# Tuning a nanobody against a DNA alkylation repair protein

The target was a DNA alkylation repair protein, or possibly one domain of it, from an unclassified Aureispira.

Target sequence: MDSQQITAELSTFLSAHQNPVDAPIMAGYMRNQFDFFGLKKPARQKLCKSFWETRTRPTLEELPSLVQALWESPYRELQYHALDLMHQSIKKSSPSWLNLWEQLVVQKSWWDTVDYLAPRLIGAMLLKYPKHTIPYTQKWIESDNFWLQRVAIIFQLKYKDKTNQQILFDYILGRADSKEFFVQKASGWALREYSKTNAEAVIHFTTSYQDLLSPLTYREARKWMKKQDLI

Starting nanobody: QVQLVESGGGLVQAGGSLRLSCAASGFKFHMYDAHWYRQAPGKEREWVAAISGPGGKTHYADSVKGRFTISRDNAKNTVYLQMNSLKPEDTAVYYCNVERVLLGILLSDYWGQGTQVTVSA

In silico complex, binder last:
């Protein structure tokens, strides 16, 4: 498979169906960091499905090169399609894909791709192969790159009762002094989500460490429990 | 580069006080538990006190309990040992140690070079 050729063909195909009304709105929502065709998720997924109906889909060995080619595109929908392709193959994927996902987190980084990668790809893989959790996520929480720090904080967002509470709380405390909005918000979000499974643990944690947590993290962490009158 | 630098040692009369400091750099200090150890001449190194990374939990050896206080300032990357009611048997080189432990696993640790404390009768 020629990944550059397939990417060019897909880009041309999506361009032919572009939505000039939605394209600047979608770009503006992402602070004009990326170009868009204007294809929202339902339209994008339908068109991408049609594109592949006439072609041989990539093998697991071919997919990393195609994903890298899609990630090089100036058009954000191609990164979204790369994420969808990887998610569709997640059950057949190996822990070696953690290295590819690490690279994608730090390339063309924004919350839209990072918050897909972290819980849906990385989190799914680490739940299946938990021996890889500490080696990768410890490196990420100690990294200077705050998108990697955010991944280390939120990869357990979908774990519910399988959440490793000690890891979650340790990483949040490890970055409690961060002034970065995306880190403070990620910590609050992860705690809020976990409070839906274990409200008592989150109440105890936020009460015990209120002076160390940023006001944003503290407030966001408790938001769902306040709405439910649990606090 | 990782560094732990102890200071505040010296000569003091029995019953007196000293405050030891350990300044840390090159790592995320607040993620590490901190310890003081000491080694008297001709003796094995012994543990003195511990403080958790956030600073909320402290522990002491029986020989110093009630006389020594460990504390930390994570904004200044510094751990302290306040030593009161000093006795000649407190004479030793005092070492700062930090440990990163997660799920019972020692991920890393660092040691300072030590500072001499001498308590005269």
């Amino acid at each position: 498979m020629d990944s550059q050729q397939i990417t060019a063909e897909l880009s041309t195909f999506l361009s032919a169906h572009q939505n000039p009304v939605d394209a600047p709105i979608m770009a503006g929502y992402m602070r004009n960091q990326f170009d868009f065709f204007g294809l929202k998720k339902p339209a994008r997924q339908k068109l991408c499905k049609s594109f592949w109906e006439t072609r041989t889909r990539p093998t697991l060995e071919e997919l990393p090169s195609l994903v890298q080619a899609l990630w090089e595109s100036p058009y954000r929908e191609l990164q979204y399609h790369a994420l969808d392709l990887m998610h569709q193959s997640i059950k057949k994927s190996s822990p070696s894909w953690l290295n590819l996902w690490e690279q994608l987190v730090v390339q063309k980084s924004w919350w839209d791709t990072v918050d897909y990668l972290a819980p849906r790809l990385i989190g799914a893989m680490l739940l299946k192969y938990p021996k890889h959790t500490i080696p990768y996520t410890q490196k990420w929480i100690e990294s200077d790159n705050f998108w990697l720090q955010r991944v280390a904080i939120i990869f357990q967002l979908k774990y519910k009762d399988k959440t490793n509470q000690q890891i979650l709380f340790d990483y949040i405390l490890g970055r409690a002094d961060s002034k970065e909005f995306f880190v403070q918000k990620a910590s609050g979000w992860a705690l809020r989500e976990y409070s839906k499974t274990n409200a008592e643990a989150v109440i105890h944690f936020t009460t015990s460490y209120q002076d160390l947590l940023s006001p944003l993290t503290y407030r966001e962490a408790r938001k769902w429990m306040k709405k439910q009158d649990l606090i | 580069q990782v560094q732990l630098v102890e200071s505040g040692g010296g000569l003091v009369q029995a019953g007196g006080s000293l405050r030891l400091s350990c300044a840390a750099s090159g790592f995320k200090f607040h993620m590490y538990d901190a310890h003081w150890y000491r080694q008297a001449p001709g003796k094995e190194r012994e543990w003195v006190a511990a403080i958790s990374g956030p600073g909320g939990k402290t522990h002491y050896a029986d020989s110093v309990k009630g006389r020594f206080t460990i504390s930390r300032d994570n904004a200044k990357n510094t751990v302290y040992l306040q030593m009161n009611s000093l006795k000649p048997e407190d004479t030793a080189v005092y070492y700062c140690n930090v440990e990163r432990v997660l799920l019972g696993i020692l991920l890393s640790d660092y040691w300072g070079q030590g500072t001499q404390v001498t308590v005269s009768a």

The site was largely helical. Target residues I134 and I167 formed a hydrophobic patch near polar Q138 and acidic E142 and D170, and the nanobody's CDR3 loop covered this area. CDR1 lay against target G174, and CDR2 reached target Y209. Numbering runs sequentially along each chain and follows no antibody scheme.

All structures, and each change's effect on binding, were computed rather than measured. Every candidate was built from and compared with the current lead, initially the starting nanobody.

## 1. L103→P

Binder L103, in CDR3, rested against target I134, Q166 and I167. With proline there, the candidate underperformed in silico.

No reliable binding pose emerged. Proline has less reach than leucine and restricts the backbone, so it may have both uncovered the patch and bent the loop.

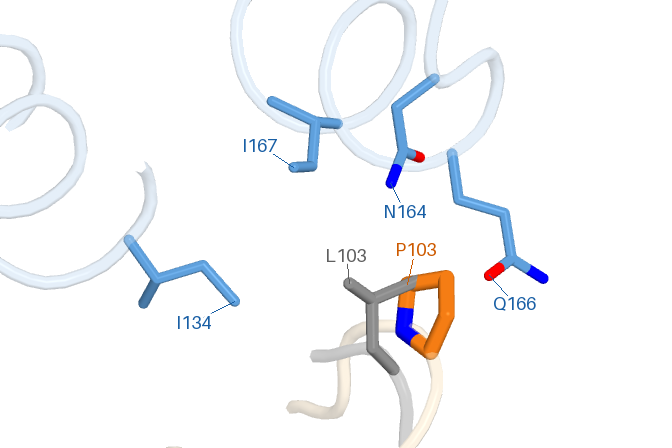
L103→P near target I134, Q166 and I167, with the old side chain gray, the new one orange and target residues blue. Only one of the repeated predictions is pictured each time, with dashes for its possible hydrogen bonds; the text counts only contacts that most of the models share.

## 2. H30→R/P54→T/L103→I

Binder H30 touched target G174 and hydrogen-bonded to its backbone, P54 met target Y209, and L103 covered the hydrophobic patch. Together, the changes were predicted to weaken binding.

The complex could not be modelled with confidence. Isoleucine is hydrophobic but branches closer to the backbone than leucine, which may have spoiled the fit, although either other change could be responsible.

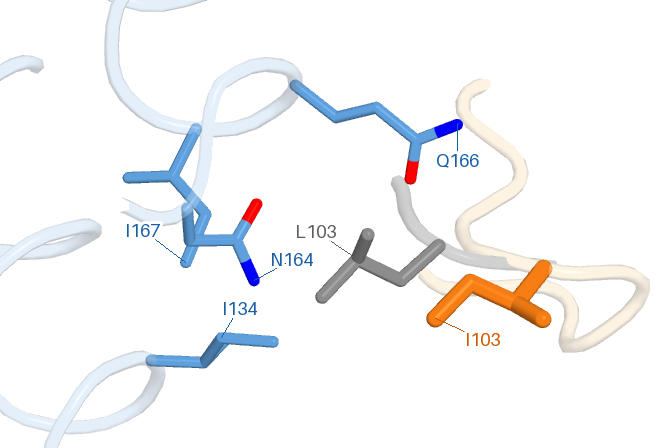
L103→I, superimposed beside target I134, Q166 and I167.

## 3. A34→V

Binder A34, in CDR1, had no steady contact with the target. The modelled interaction got weaker with valine.

The pose was uncertain, and contacts do not explain the loss. The extra bulk perhaps disturbed the nanobody's own packing.

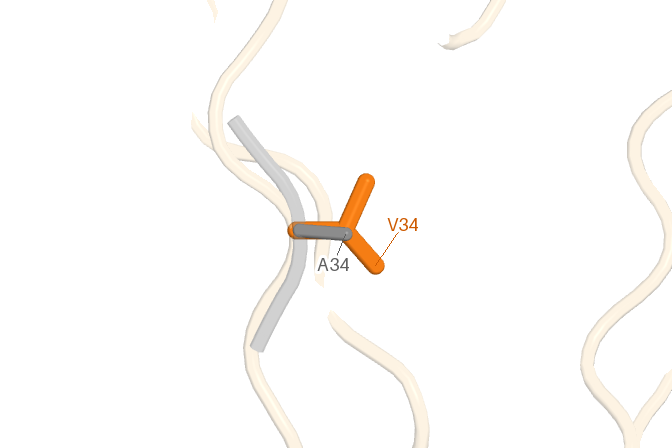
A34→V, superimposed, with no target residue close enough to draw.

## 4. R100→S

In CDR3, binder R100 formed salt bridges with target E142 and D170 and a hydrogen bond with Q138. The serine candidate underperformed the current lead in silico.

It found no dependable placement. Arginine's long side chain ends in a broad, positively charged group that can engage several partners, a role that short, neutral serine probably could not fill.

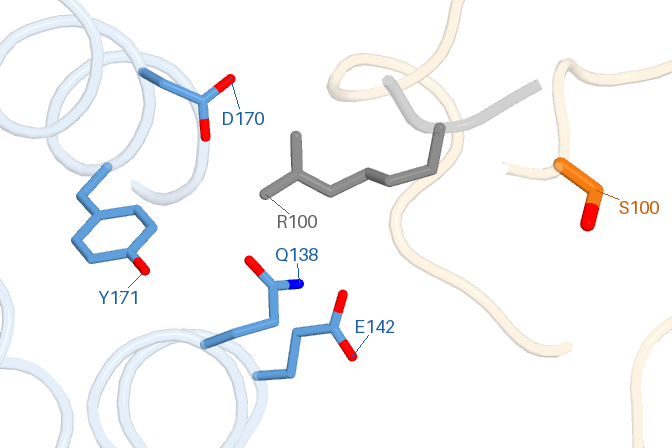
R100→S, overlaid among target Q138, E142 and D170.

## 5. H30→F/R100→N

This candidate replaced binder H30, the partner of target G174, and R100, which bridged the target's two acids. Binding was predicted to weaken.

No trustworthy pose was obtained. Asparagine can hydrogen-bond but, like serine, lacks charge, making lost salt bridges a plausible cause. The phenylalanine's effect could not be separated out.

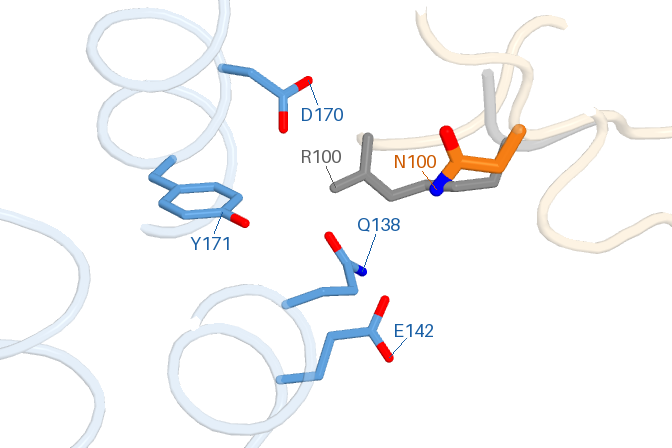
R100→N, overlaid among target Q138, E142 and D170.

## 6. H30→F/G53→F/G56→D

Binder H30 bonded to the target backbone at G174, while the CDR2 glycines G53 and G56 made no consistent contact. This combination outperformed the starting nanobody in silico and became the current lead.

Binder F30 settled against target L173 and L212, F53 grazed target L173 and Y209, and D56 had no steady partner. Elsewhere, binder K28 gained a hydrogen bond to the target's G174 backbone and binder I105 reached target I134. Binder P54 lost target Y209, and R100 lost its bond to target Q138. Added hydrophobic contact may have outweighed these losses, but no single change can be credited.

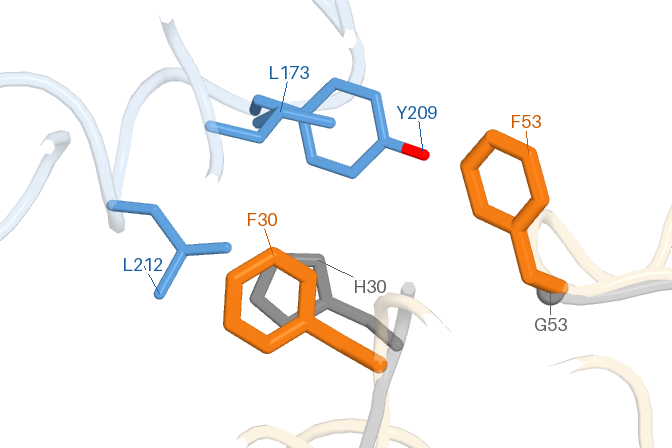
H30→F/G53→F, superimposed near target L173, Y209 and L212.

## 7. M31→K

In the current lead, binder M31 of CDR1 nestled against target D170, L173 and G174. Lysine made the modelled interaction much weaker.

The candidate had no well-defined pose. Despite the nearby acid, this position seemed to need nonpolar packing, perhaps because stripping water from lysine's charge is costly.

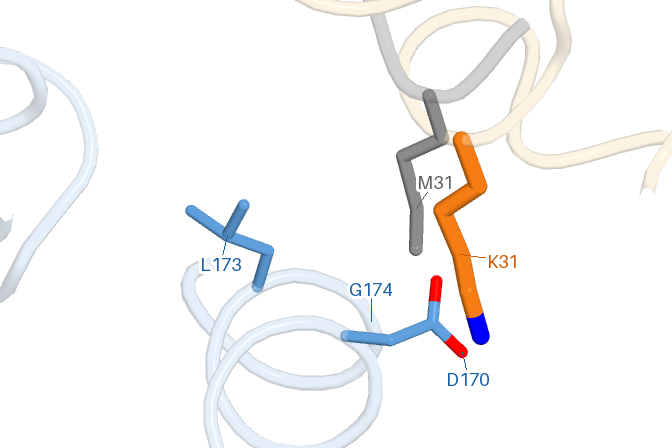
M31→K beside target D170, L173 and G174.

## 8. L102→R

Binder L102, in CDR3, sat among target I134, Q166, I167, D170 and Y171. Arginine was predicted to weaken binding sharply.

New contacts could not be assigned reliably. A long, charged side chain probably fitted poorly between the target's isoleucines and tyrosine, even though arginine suited binder position 100 nearby.

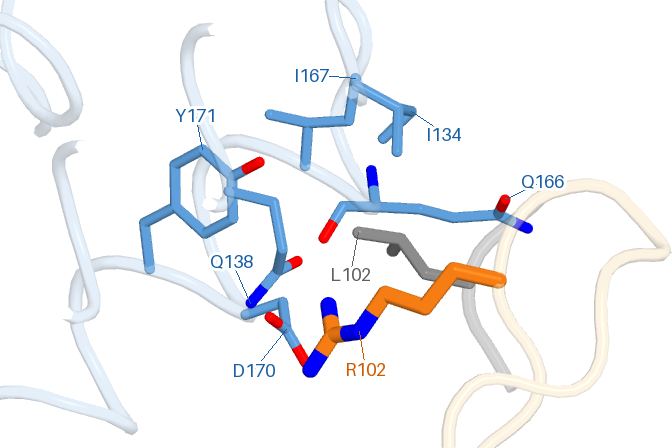
L102→R, overlaid among target I134, I167, D170 and Y171.

## 9. K28→R/F53→H

Binder K28, in CDR1, hydrogen-bonded to the target's G174 backbone and formed a salt bridge with D177. Binder F53 only brushed target L173 and Y209. The modelled interaction got stronger, and both changes passed into the current lead.

R28 kept lysine's interactions and also lay against target R175, despite their like charges. H53 hydrogen-bonded to target D170. Binder F30 gained target G174 and D177, binder M31 traded target D170 and L173 for I141, and binder L102 lost target Q166. This comparison alone could not show which change helped.

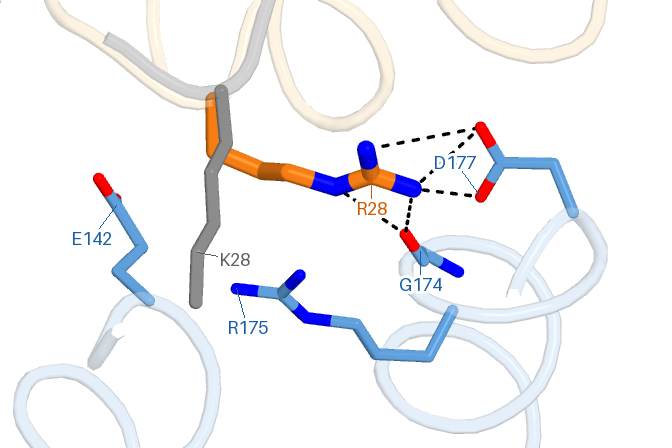
K28→R, superimposed near target G174, R175 and D177.

## 10. P54→A/R100→E/L107→M

Binder P54 was again touching target Y209, R100 held target Q138, E142 and D170, and L107 of CDR3 leaned on target I134 and Q138. In silico, the candidate underperformed by a wide margin.

No credible pose resulted. Glutamate would face two target acids, so repulsion was a likely cause, though the other changes may have contributed.

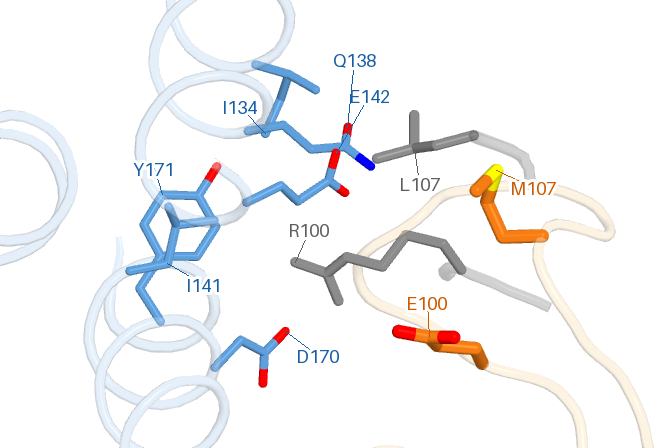
R100→E/L107→M near target I134, Q138, E142 and D170.

## 11. R28→E

Binder R28 engaged the target's G174 backbone, R175 and D177. Reversing its charge was predicted to weaken binding greatly.

The placement became unreliable. Glutamate might seem a good partner for target R175, but its side chain can neither form a salt bridge with D177 nor donate a hydrogen bond to the backbone. Those interactions apparently mattered more.

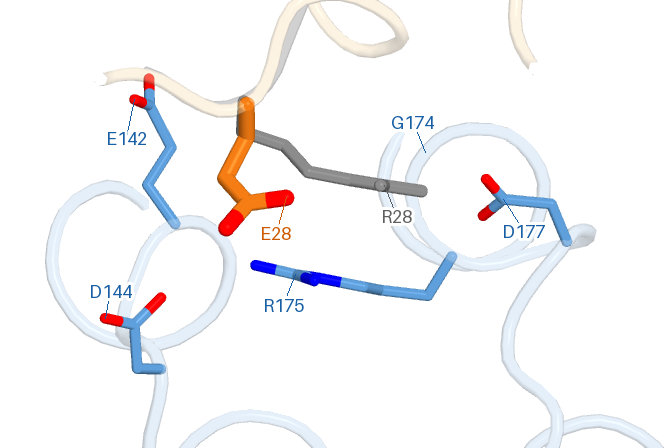
R28→E, overlaid near target G174, R175 and D177.

## 12. R28→L/P54→Q/L102→S

Binder R28 paired with target D177, P54 met target Y209, and L102 contacted target I134, I167, D170 and Y171. The modelled interaction became far weaker.

No convincing complex formed in the model. Removing both a salt bridge and a well-surrounded leucine plausibly explained the drop, but each change's share is unknown.

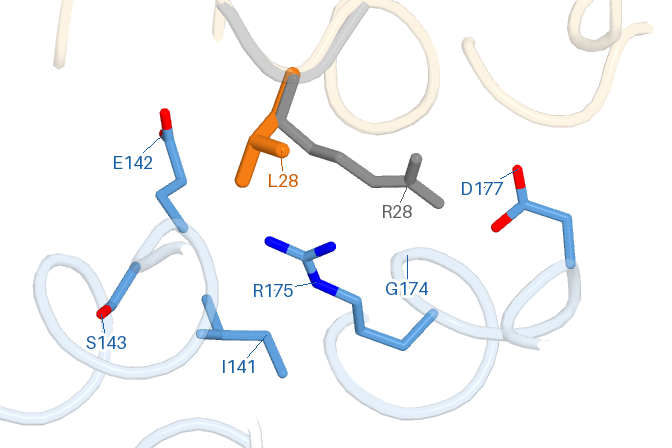
R28→L, overlaid near target G174, R175 and D177.

## 13. Y32→W/D56→N/L103→R

By now, binder Y32 of CDR1 touched and hydrogen-bonded to target E142, and D56 did likewise with target Y209. Binder L103 still covered target I134, Q166 and I167. This candidate heavily underperformed in silico.

Its pose was unresolved. Arginine may have been unwelcome on the hydrophobic patch, and tryptophan lacks tyrosine's hydroxyl, but none of these changes was tested alone.

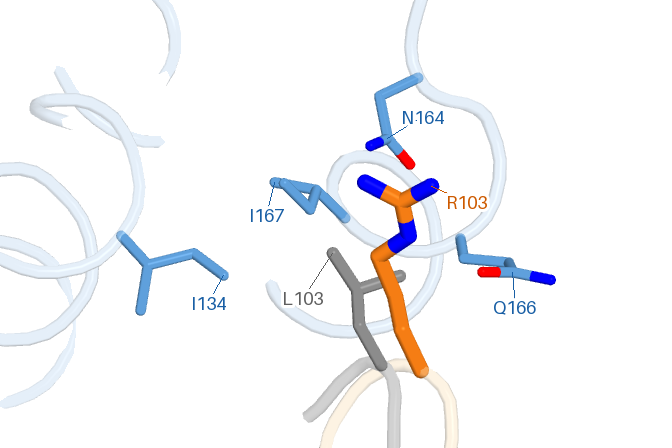
L103→R beside target I134, Q166 and I167.

## 14. H53→F

Binder H53 hydrogen-bonded to target D170. Restoring phenylalanine was predicted to strengthen binding, and this candidate became the current lead.

F53 now pressed against target D170 and L173, suggesting that nonpolar contact was worth more here than the hydrogen bond. The candidate differed from candidate 6 only by K28→R, which points to arginine as the source of the gain in candidate 9.

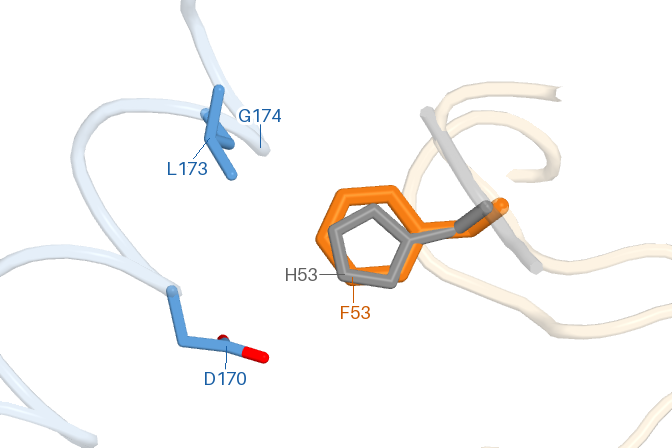
H53→F beside target D170, L173 and G174.

## 15. R28→K/F53→W

Binder R28 contacted target G174, R175 and D177, while F53 lay on target D170 and L173. The modelled interaction got much weaker, and neither change was kept.

K28 retained the salt bridge to target D177 and stayed near R175's positive charge, but lost the backbone hydrogen bond and the packing against R175. W53 touched only target L173. Binder F30, R100 and L103 also lost packing against target D177, Q138 and I134, respectively. Two conservative-looking changes seem to have loosened the wider interface.

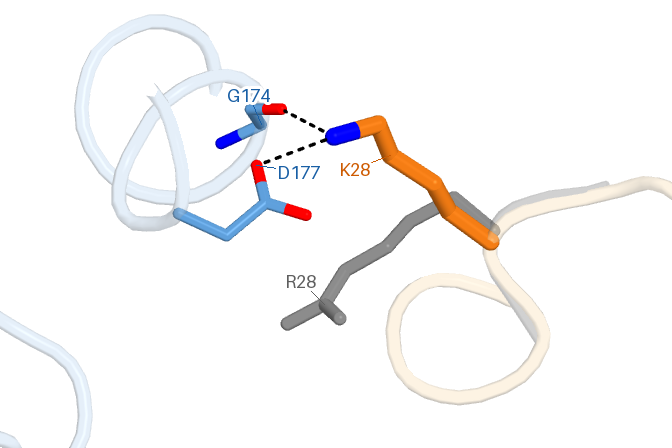
R28→K, superimposed near target G174 and D177.

## The resulting design

Candidate 14 was the best overall. It carried K28→R/H30→F/G53→F/G56→D and far outperformed the starting nanobody in silico.

Final sequence: QVQLVESGGGLVQAGGSLRLSCAASGFRFFMYDAHWYRQAPGKEREWVAAISFPGDKTHYADSVKGRFTISRDNAKNTVYLQMNSLKPEDTAVYYCNVERVLLGILLSDYWGQGTQVTVSA

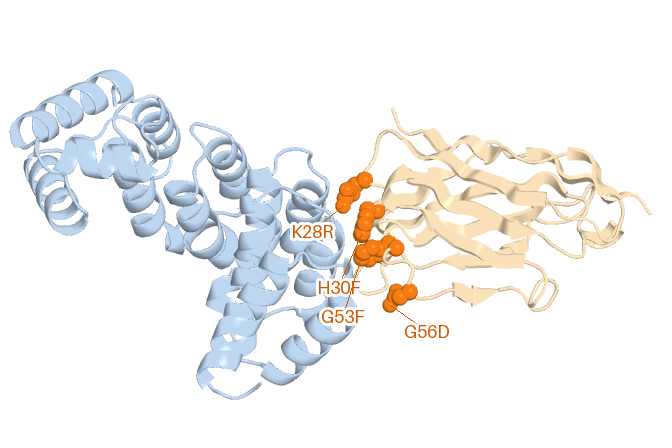
The final complex, with the target pale blue, the binder pale orange and side chains that differ from the start as orange spheres.

## What this target wants from a binder

In CDR3, the predictions favor leucines at 102 and 103 over the target's I134 and I167 patch, and arginine at 100 facing target Q138, E142 and D170. Binder L107 added packing, though it was never changed alone.

In CDR1, they favor arginine at 28, reaching target D177 and the G174 backbone, and nonpolar methionine at 31. In CDR2, they favor phenylalanine at 53 against target D170 and L173. Binder F30 near target G174, Y32 at target E142, and P54 and D56 at target Y209 completed the modelled interface, although their individual value was not isolated.

The predictions argue against removing or reversing the positive charge at binder positions 28 and 100, and against adding positive charge at 31, 102 or probably 103. They also disfavor proline at 103, valine at 34, and lysine at 28 combined with tryptophan at 53.